Q: The target is a STAS domain-containing protein from Maribacter.

Target sequence: MKINIIVLLIKNKPNKIMATEIKEINGMFQIVGSITSANCHAIKSHLESTLVTGKDLLLSIEKVISIDASGAFILEALYKKAGLENLVISIFGLENDDIQEVMSTTKTRYILSNDRV

Starting minibinder: DLSEDERIVRLIIRKIRSTPRLSLRAMLIYLRWLFSNSRIEPEDVESFIRLIERKAKPKDRRKIRRIIRRYANQYNRRRGGGGRRRVRIAAA

Predicted structure:
């Protein structure tokens, strides 16, 4: 049964209600939906436009209902890029139970709680 | 919407509490957001300011106090007189 479940997850397309939106509310960006290999590069490119202008970024993933390893690594890449450019990206996701296991397994959860000392 | 602004404030407060010390740039981001949002009550703004000051590195305290004072003055002007409570910054 586990083999069938893994194959099913690989074959199934993401839930269509998980079409991803990026909203900006009072200077905070929110991602609503999923962050997966299918869309993570588009998400990264959109958010990078803010960093390219030399502006810090506030980003909430508290309303993300699904993330995979590719999604987690893209968020970490944004976090590291900001640090290299002496900018701050502050990512809010500590209350979102749907992302914690993937971010723990990929060792990216630290980006949700760390600011530079 | 009021509940969304309150959620954002709560998210920021939790992040600050989980952080031992804030960098100057992080403090500026949170302060800039806070003082741009006139829908947050002055009492909550004052509490937020006190939290920021506690988390500031000693070397940054004088600068952050000066910046807070400037933002608070601008915030109070934007709210107008209208009988509304003003944000007060204690001399420290």
């Amino acid at each position: 049964m586990k083999i069938n479940i893994i194959v099913l997850l690989i074959k199934n397309k993401p839930n269509k209600i998980m079409a991803t939106e990026i909203k900006e509310i009072n200077g905070m960006f929110q991602i609503v939906g999923s962050i997966t290999s299918a869309n993570c590069h588009a998400i990264k490119s959109h958010l990078e436009s803010t960093l390219v202008t030399g502006k810090d970024l506030l980003l909430s993933i508290e309303k993300v209902i699904s993330i995979d390893a590719s999604g987690a690594f893209i968020l970490e890449a944004l976090y590291k890029k900001a640090g290299l450019e002496n900018l701050v990206i502050s990512i809010f996701g500590l209350e979102n139970d749907d992302i914690q296991e993937v971010m723990s397994t990929t060792k990216t959860r630290y980006i949700l709680s760390n600011d530079r000392v | 919407d009021l509940s969304e602004d309150e959620r954002i404030v709560r998210l920021i407060i939790r992040k600050i509490r989980s952080t031992p010390r804030l960098s100057l740039r992080a403090m500026l981001i949170y302060l800039r957001w806070l003082f741009s949002n006139s829908r947050i009550e002055p009492e909550d703004v004052e509490s937020f300011i006190r939290l920021i000051e506690r988390k500031a590195k000693p070397k940054d305290r004088r600068k952050i106090r000066r910046i807070i004072r400037r933002y608070a003055n601008q915030y109070n002007r934007r709210r107008g007189g209208g009988g509304r409570r003003r944000v007060r910054i204690a001399a420290a």

A: All structures here are modelled, so every effect on binding is a prediction rather than a measurement.

Q: The first variant gives the binder glutamate in place of Asp5, valine in place of both Ile12 and Lys15, and isoleucine in place of Leu22. What happens?

A: On the target, Asp5 hydrogen-bonds to Asn26, Ile12 rests against Phe92, and Leu22 grazes Asp115. Lys15 lies against target Ser90 and Phe92 and hydrogen-bonds to the backbone of Ile91 and Leu112. The modelled interaction gets much weaker, with no reliable placement, so the starting sequence remains the working design. Losing the lysine's bonds may matter, but no swap can be singled out.

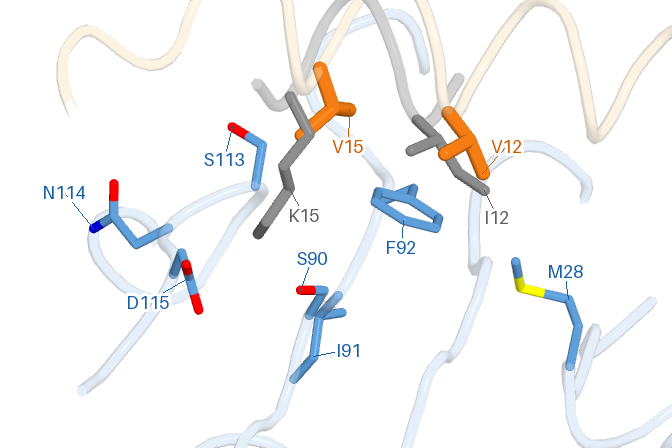
Valine in place of Lys15 and Ile12 near target Ser90, Ile91 and Phe92, with old side chains gray, new ones orange and target residues blue. Dashes in these pictures mark polar contacts in a single prediction; the discussion ignores those that don't recur across predictions.

Q: What about isoleucine in place of Thr19?

A: This loop threonine brushes target Ser113 and Asp115. The modelled interaction stays about the same. Isoleucine settles against Asp115, but a hydrocarbon probably gains little beside a charged group, and the swap is not kept.

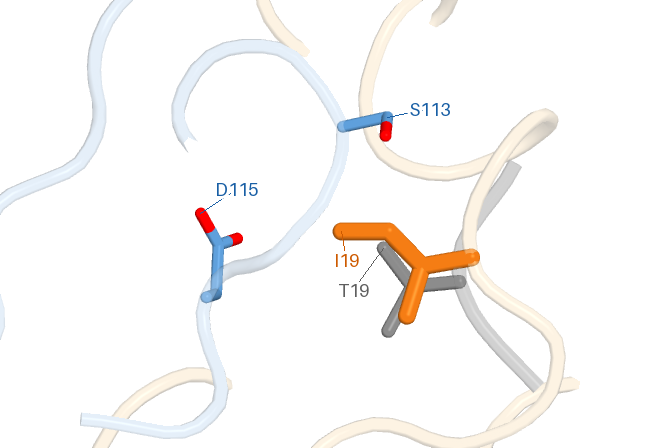
Isoleucine in place of Thr19, with target Ser113 and Asp115.

Q: And glutamate in place of Asp5 by itself?

A: Asp5, in the binder's first helix, makes that hydrogen bond to target Asn26. There is little change in the modelled interaction. Glutamate meets target Met1 instead, and binder Ile12 picks up target Met28. The swap is set aside, though it suggests that the first variant's loss involves its other swaps.

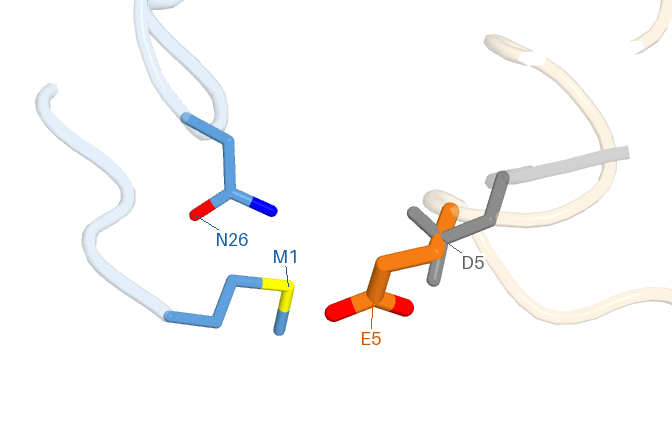
Glutamate in place of Asp5, with target Met1 and Asn26.

Q: What does asparagine in place of Trp33 do?

A: From the second helix, the tryptophan covers target Asn26 and Leu58 and hydrogen-bonds to the Asn26 backbone. The swap makes the modelled interaction much weaker and leaves the binder's position uncertain. Asparagine is probably too small and polar to replace the broad ring, so tryptophan stays.

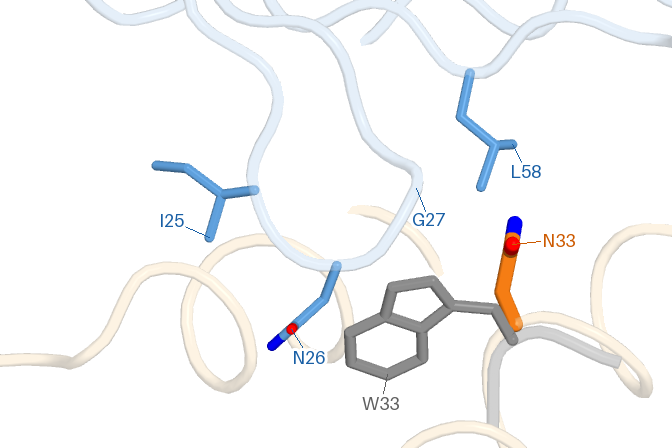
Asparagine in place of Trp33, overlaid on the working design's pose near target Asn26 and Leu58.

Q: How does methionine in place of Ser18 fare?

A: Ser18, at the end of the first helix, just reaches target Leu94 and Ser113. The modelled interaction holds roughly steady. Methionine leans on Leu94 and binder Ile12 meets target Met28, but this extra packing apparently adds little. The working design keeps serine.

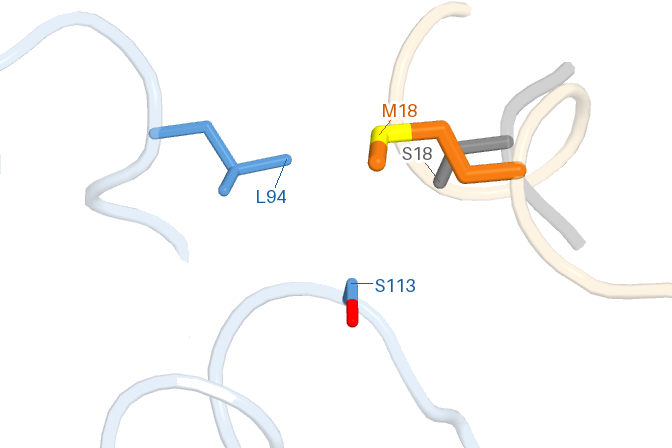
Methionine in place of Ser18, with target Leu94 and Ser113.

Q: What follows from leucine in place of Glu4?

A: Glu4, early in the first helix, lies against target Ile25. With leucine the modelled interaction gets weaker, and no dependable arrangement emerges. Despite its nonpolar neighbour, this position may need glutamate's charge or polarity, so the swap is dropped.

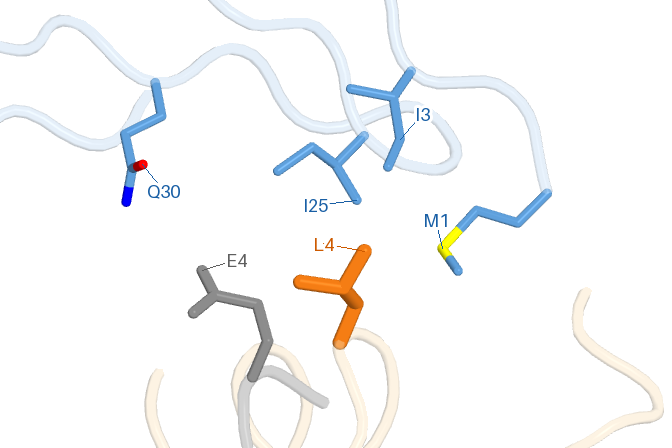
Leucine in place of Glu4, near target Ile25 and Gln30.

Q: And histidine in place of Arg25?

A: This second-helix arginine forms a salt bridge with target Asp56 and lies along Leu87 and Val88. A weaker modelled interaction results, without a clear binding position. Histidine is shorter and mostly uncharged, so it probably cannot match arginine's reach. Arginine is retained.

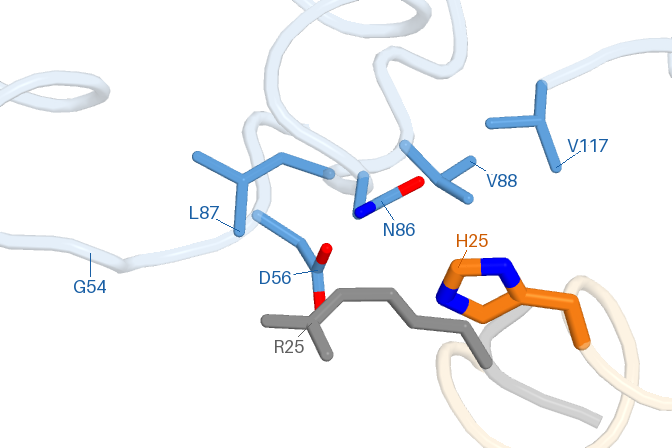
Histidine in place of Arg25, near target Asp56, Leu87 and Val88.

Q: Suppose a variant combines tyrosine in place of Asp5, leucine in place of Arg10, threonine in place of Ser18 and alanine in place of Ser23?

A: Asp5 bonds to target Asn26, while Arg10 has no consistent partner. Ser18 skims target Leu94 and Ser113, and Ser23 skims target Arg116. Together the swaps leave the modelled interaction much weaker, and none is kept. The placement is too uncertain to reveal which is responsible.

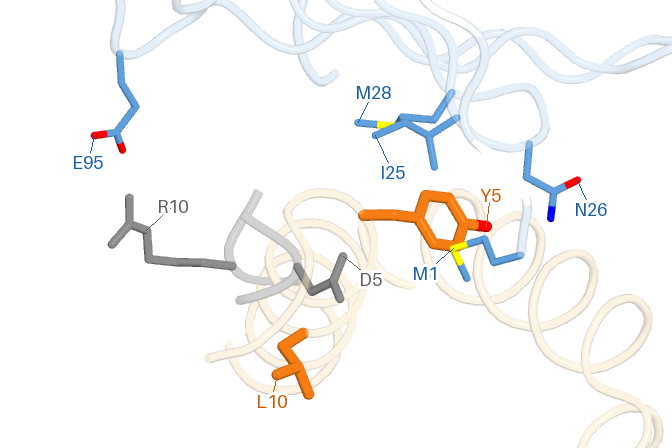
Tyrosine in place of Asp5 and leucine in place of Arg10, with target Asn26 and Glu95.

Q: What about isoleucine in place of Arg25?

A: Again the arginine's partners are target Asp56, Leu87 and Val88. The modelled interaction becomes far weaker, and the binder finds no trustworthy position. Isoleucine cannot form a salt bridge, and its branching may fit poorly here. It is discarded.

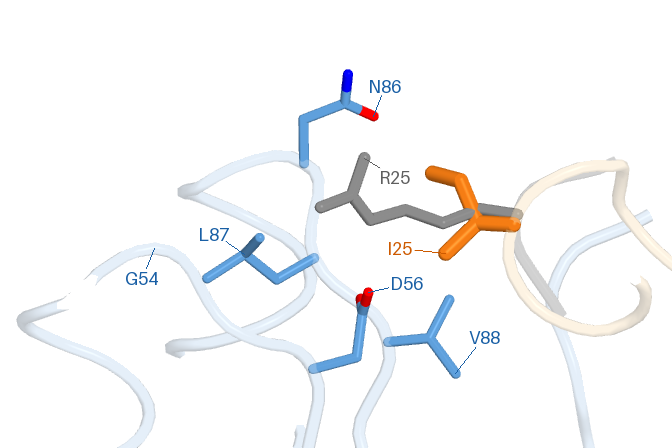
Isoleucine in place of Arg25, overlaid on the working design's pose near target Asp56 and Val88.

Q: And asparagine in place of Arg25?

A: The same salt bridge and packing are at stake. The modelled interaction gets weaker, with the new contacts unresolved, so arginine stays. All three replacements lack its length and firm positive charge, suggesting that one or both matter.

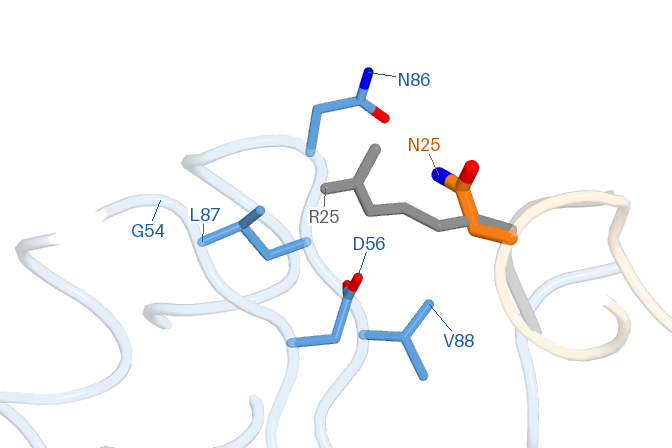
Asparagine in place of Arg25, overlaid on the working design's pose near target Asp56 and Asn86.

Q: What happens with methionine in place of Leu11?

A: Leu11, midway along the first helix, sits against target Glu62 and Phe92. The modelled interaction is essentially unchanged. Methionine keeps both partners and adds target Met28 and Ser60, while binder Ile12 also reaches Met28. Either nonpolar side chain seems adequate, and leucine remains.

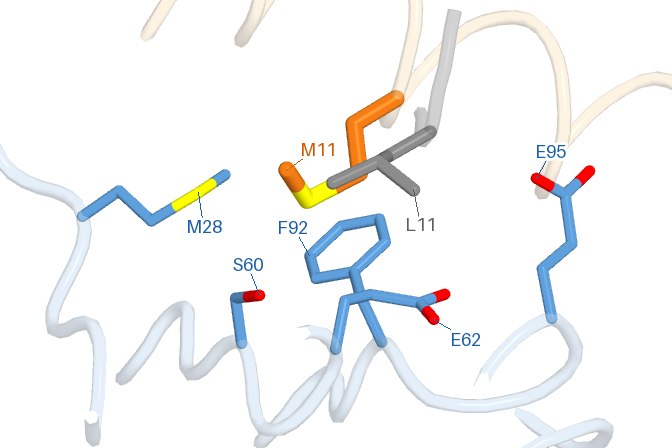
Methionine in place of Leu11, with target Met28, Ser60, Glu62 and Phe92.

Q: How about phenylalanine in place of Glu4?

A: This is the glutamate beside target Ile25. The modelled interaction turns much weaker, with no convincing placement, and the swap is rejected. As with leucine, removing the charge may be costly, and the bulky ring may add to the penalty.

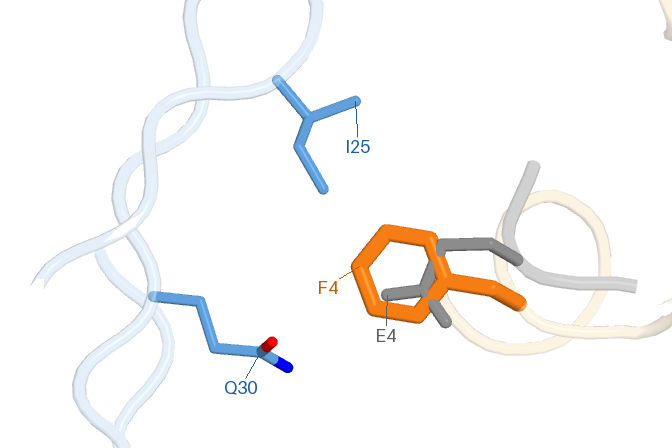
Phenylalanine in place of Glu4, with target Ile25 and Gln30.

Q: What does glutamate in place of Arg7 do?

A: Arg7, in the first helix, makes no lasting contact with the target. The modelled interaction gets stronger, and this variant becomes the working design. Glutamate only grazes target Lys63, but reversing the charge near that lysine plausibly turns repulsion into attraction. Binder Arg14 shifts its packing from target Glu95 to Leu94, and binder Lys15 gains a hydrogen bond to the backbone of target Ile111.

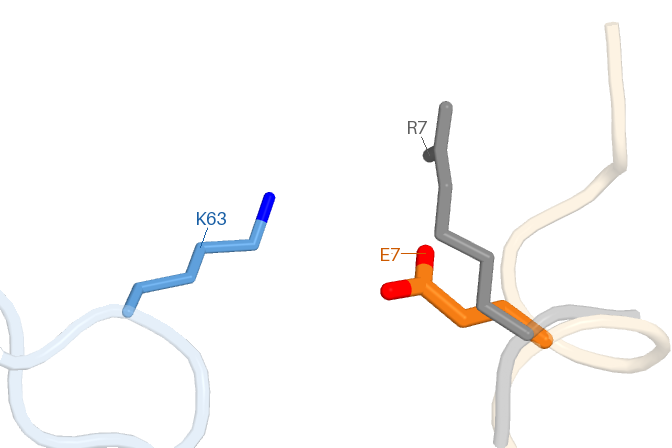
Glutamate in place of Arg7, with target Lys63.

Q: And valine in place of Leu22?

A: This loop leucine lightly touches target Asp115. Compared with the new working design, the modelled interaction is weaker, so leucine stays. Valine makes the same light contact and binder Thr19 meets target Ser113, but binder Asp5 loses its bond to target Asn26. A reshaped loop may shift how the binder sits.

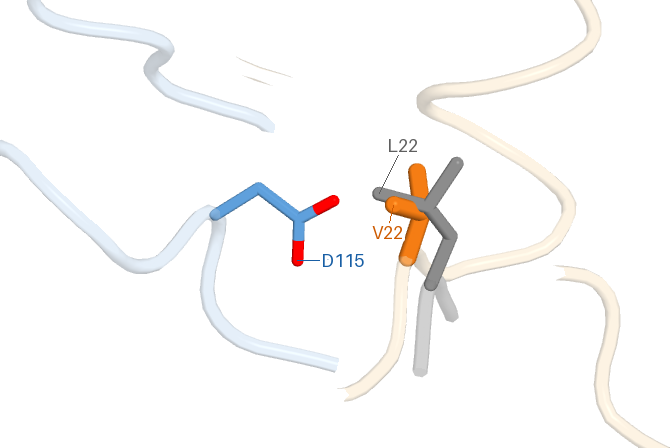
Valine in place of Leu22, with target Asp115.

Q: What about leucine in place of Ser23?

A: In the working design, this loop serine brushes target Asp115. The modelled interaction gets far weaker, and the swap is left behind. Leucine rests on target Arg116, but binder Arg14 leaves target Leu94, and binder Lys15 and Trp33 lose their bonds to the target backbone at Ile111 and Asn26, respectively. The added bulk may nudge both helices out of position.

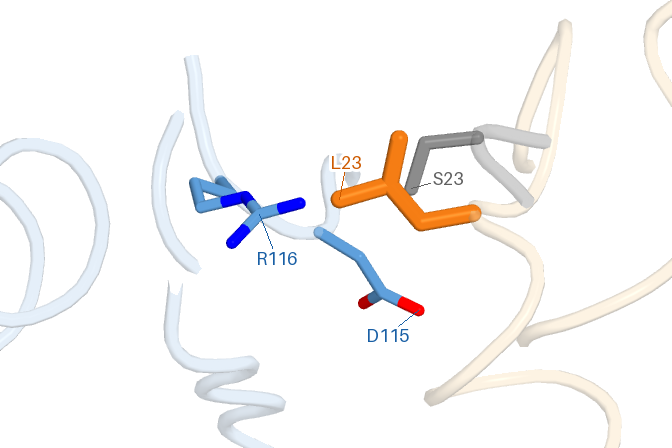
Leucine in place of Ser23, with target Asp115 and Arg116.

Q: How does leucine in place of Ile29 fare?

A: Ile29, in the second helix, presses against target Asp56, Leu58 and Val88. Here the modelled interaction grows stronger, and leucine joins Glu7 in the working design. It keeps the same partners, while binder Arg32 gains a salt bridge to target Asp56 and binder Arg14 again lies against target Glu95. Leucine's shape and greater helix preference may seat this helix better.

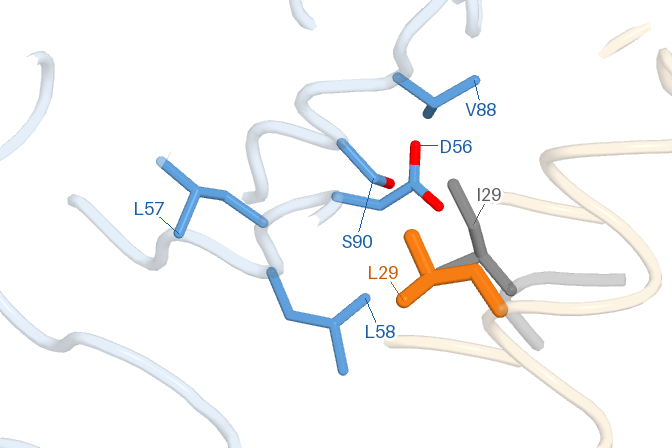
Leucine in place of Ile29, near target Asp56, Leu58 and Val88.

Q: What comes of glutamate in place of Asp5, arginine in place of Ser18, histidine in place of Ala26 and serine in place of Asn37?

A: Asp5 hydrogen-bonds to target Asn26, which the loop residue Asn37 just reaches. Ser18 skims target Leu94, Leu112 and Ser113, and Ala26 sits against target Val88 and Asp115. The modelled interaction gets stronger, and all four swaps enter the working design.

Arg18 forms a salt bridge with target Glu95. His26 fits against target Val88, Asp115 and Val117 and hydrogen-bonds to the Asp115 backbone. Glu5 grazes target Ile25 and Asn26, and Ser37 grazes Asn26. Elsewhere, binder Glu4 and Glu7 gain salt bridges to target Lys23 and Lys63, respectively, and binder Ile8 meets target Ile25. The binder loses a salt bridge from Arg10 to target Glu95, Arg14's packing with target Leu94, and Lys15's bond to target Ile111. Arg18 and His26 are plausible contributors, but neither is tested alone.

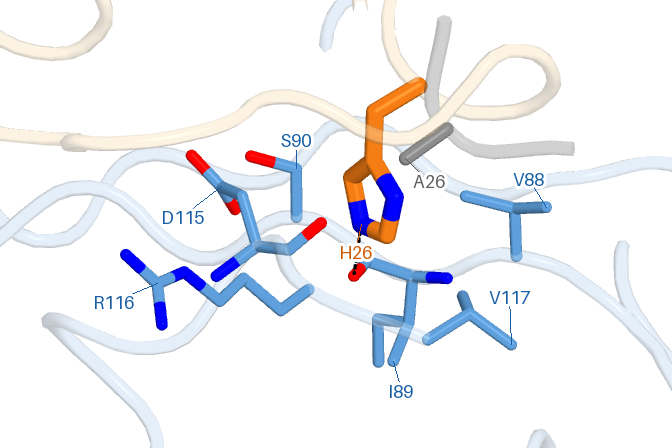
Histidine in place of Ala26, near target Val88, Asp115 and Val117.

Q: Which design comes out best overall?

A: That variant does, with a modelled interaction far stronger than at the start. It carries Glu5, Glu7, Arg18, His26, Leu29 and Ser37.

Final sequence: DLSEEEEIVRLIIRKIRRTPRLSLRHMLLYLRWLFSSSRIEPEDVESFIRLIERKAKPKDRRKIRRIIRRYANQYNRRRGGGGRRRVRIAAA

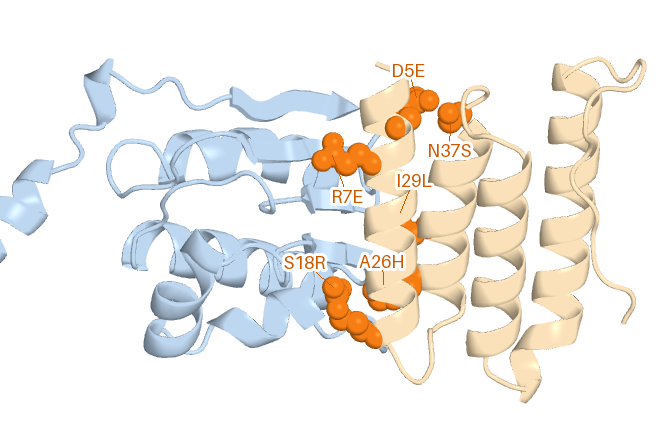
The whole final complex, with the target pale blue, the binder pale orange and side chains that differ from the start as orange spheres.

Q: So what does this target want from a binder?

A: The predictions favor two helices laying nonpolar side chains across the target's strands. On the first, Ile8, Leu11 and Ile12 cover target Ile25, Met28 and Phe92, with methionine tolerated at position 11, while the long Lys15 bonds to target Ser90, Asp115 and the backbone of Ile91 and Leu112. On the second, Leu29, Tyr30 and Trp33 gather around target Leu58, with both aromatics adding hydrogen bonds, and His26 reaches the target's tail.

Around that core, they favor complementary charges: binder glutamates at 4 and 7 facing target Lys23 and Lys63, arginines at 14 and 18 facing target Glu95, and Arg32 facing target Asp56. They also favor keeping Arg25, which in the final design hydrogen-bonds to target Asn86 and rests on Val88.

The predictions argue against nonpolar replacements at binder position 4, shorter side chains at 25, a small polar residue at 33, and valine at 22 or leucine at 23 in the loop. Extra nonpolar contact at 11, 18 or 19 brings no clear predicted gain.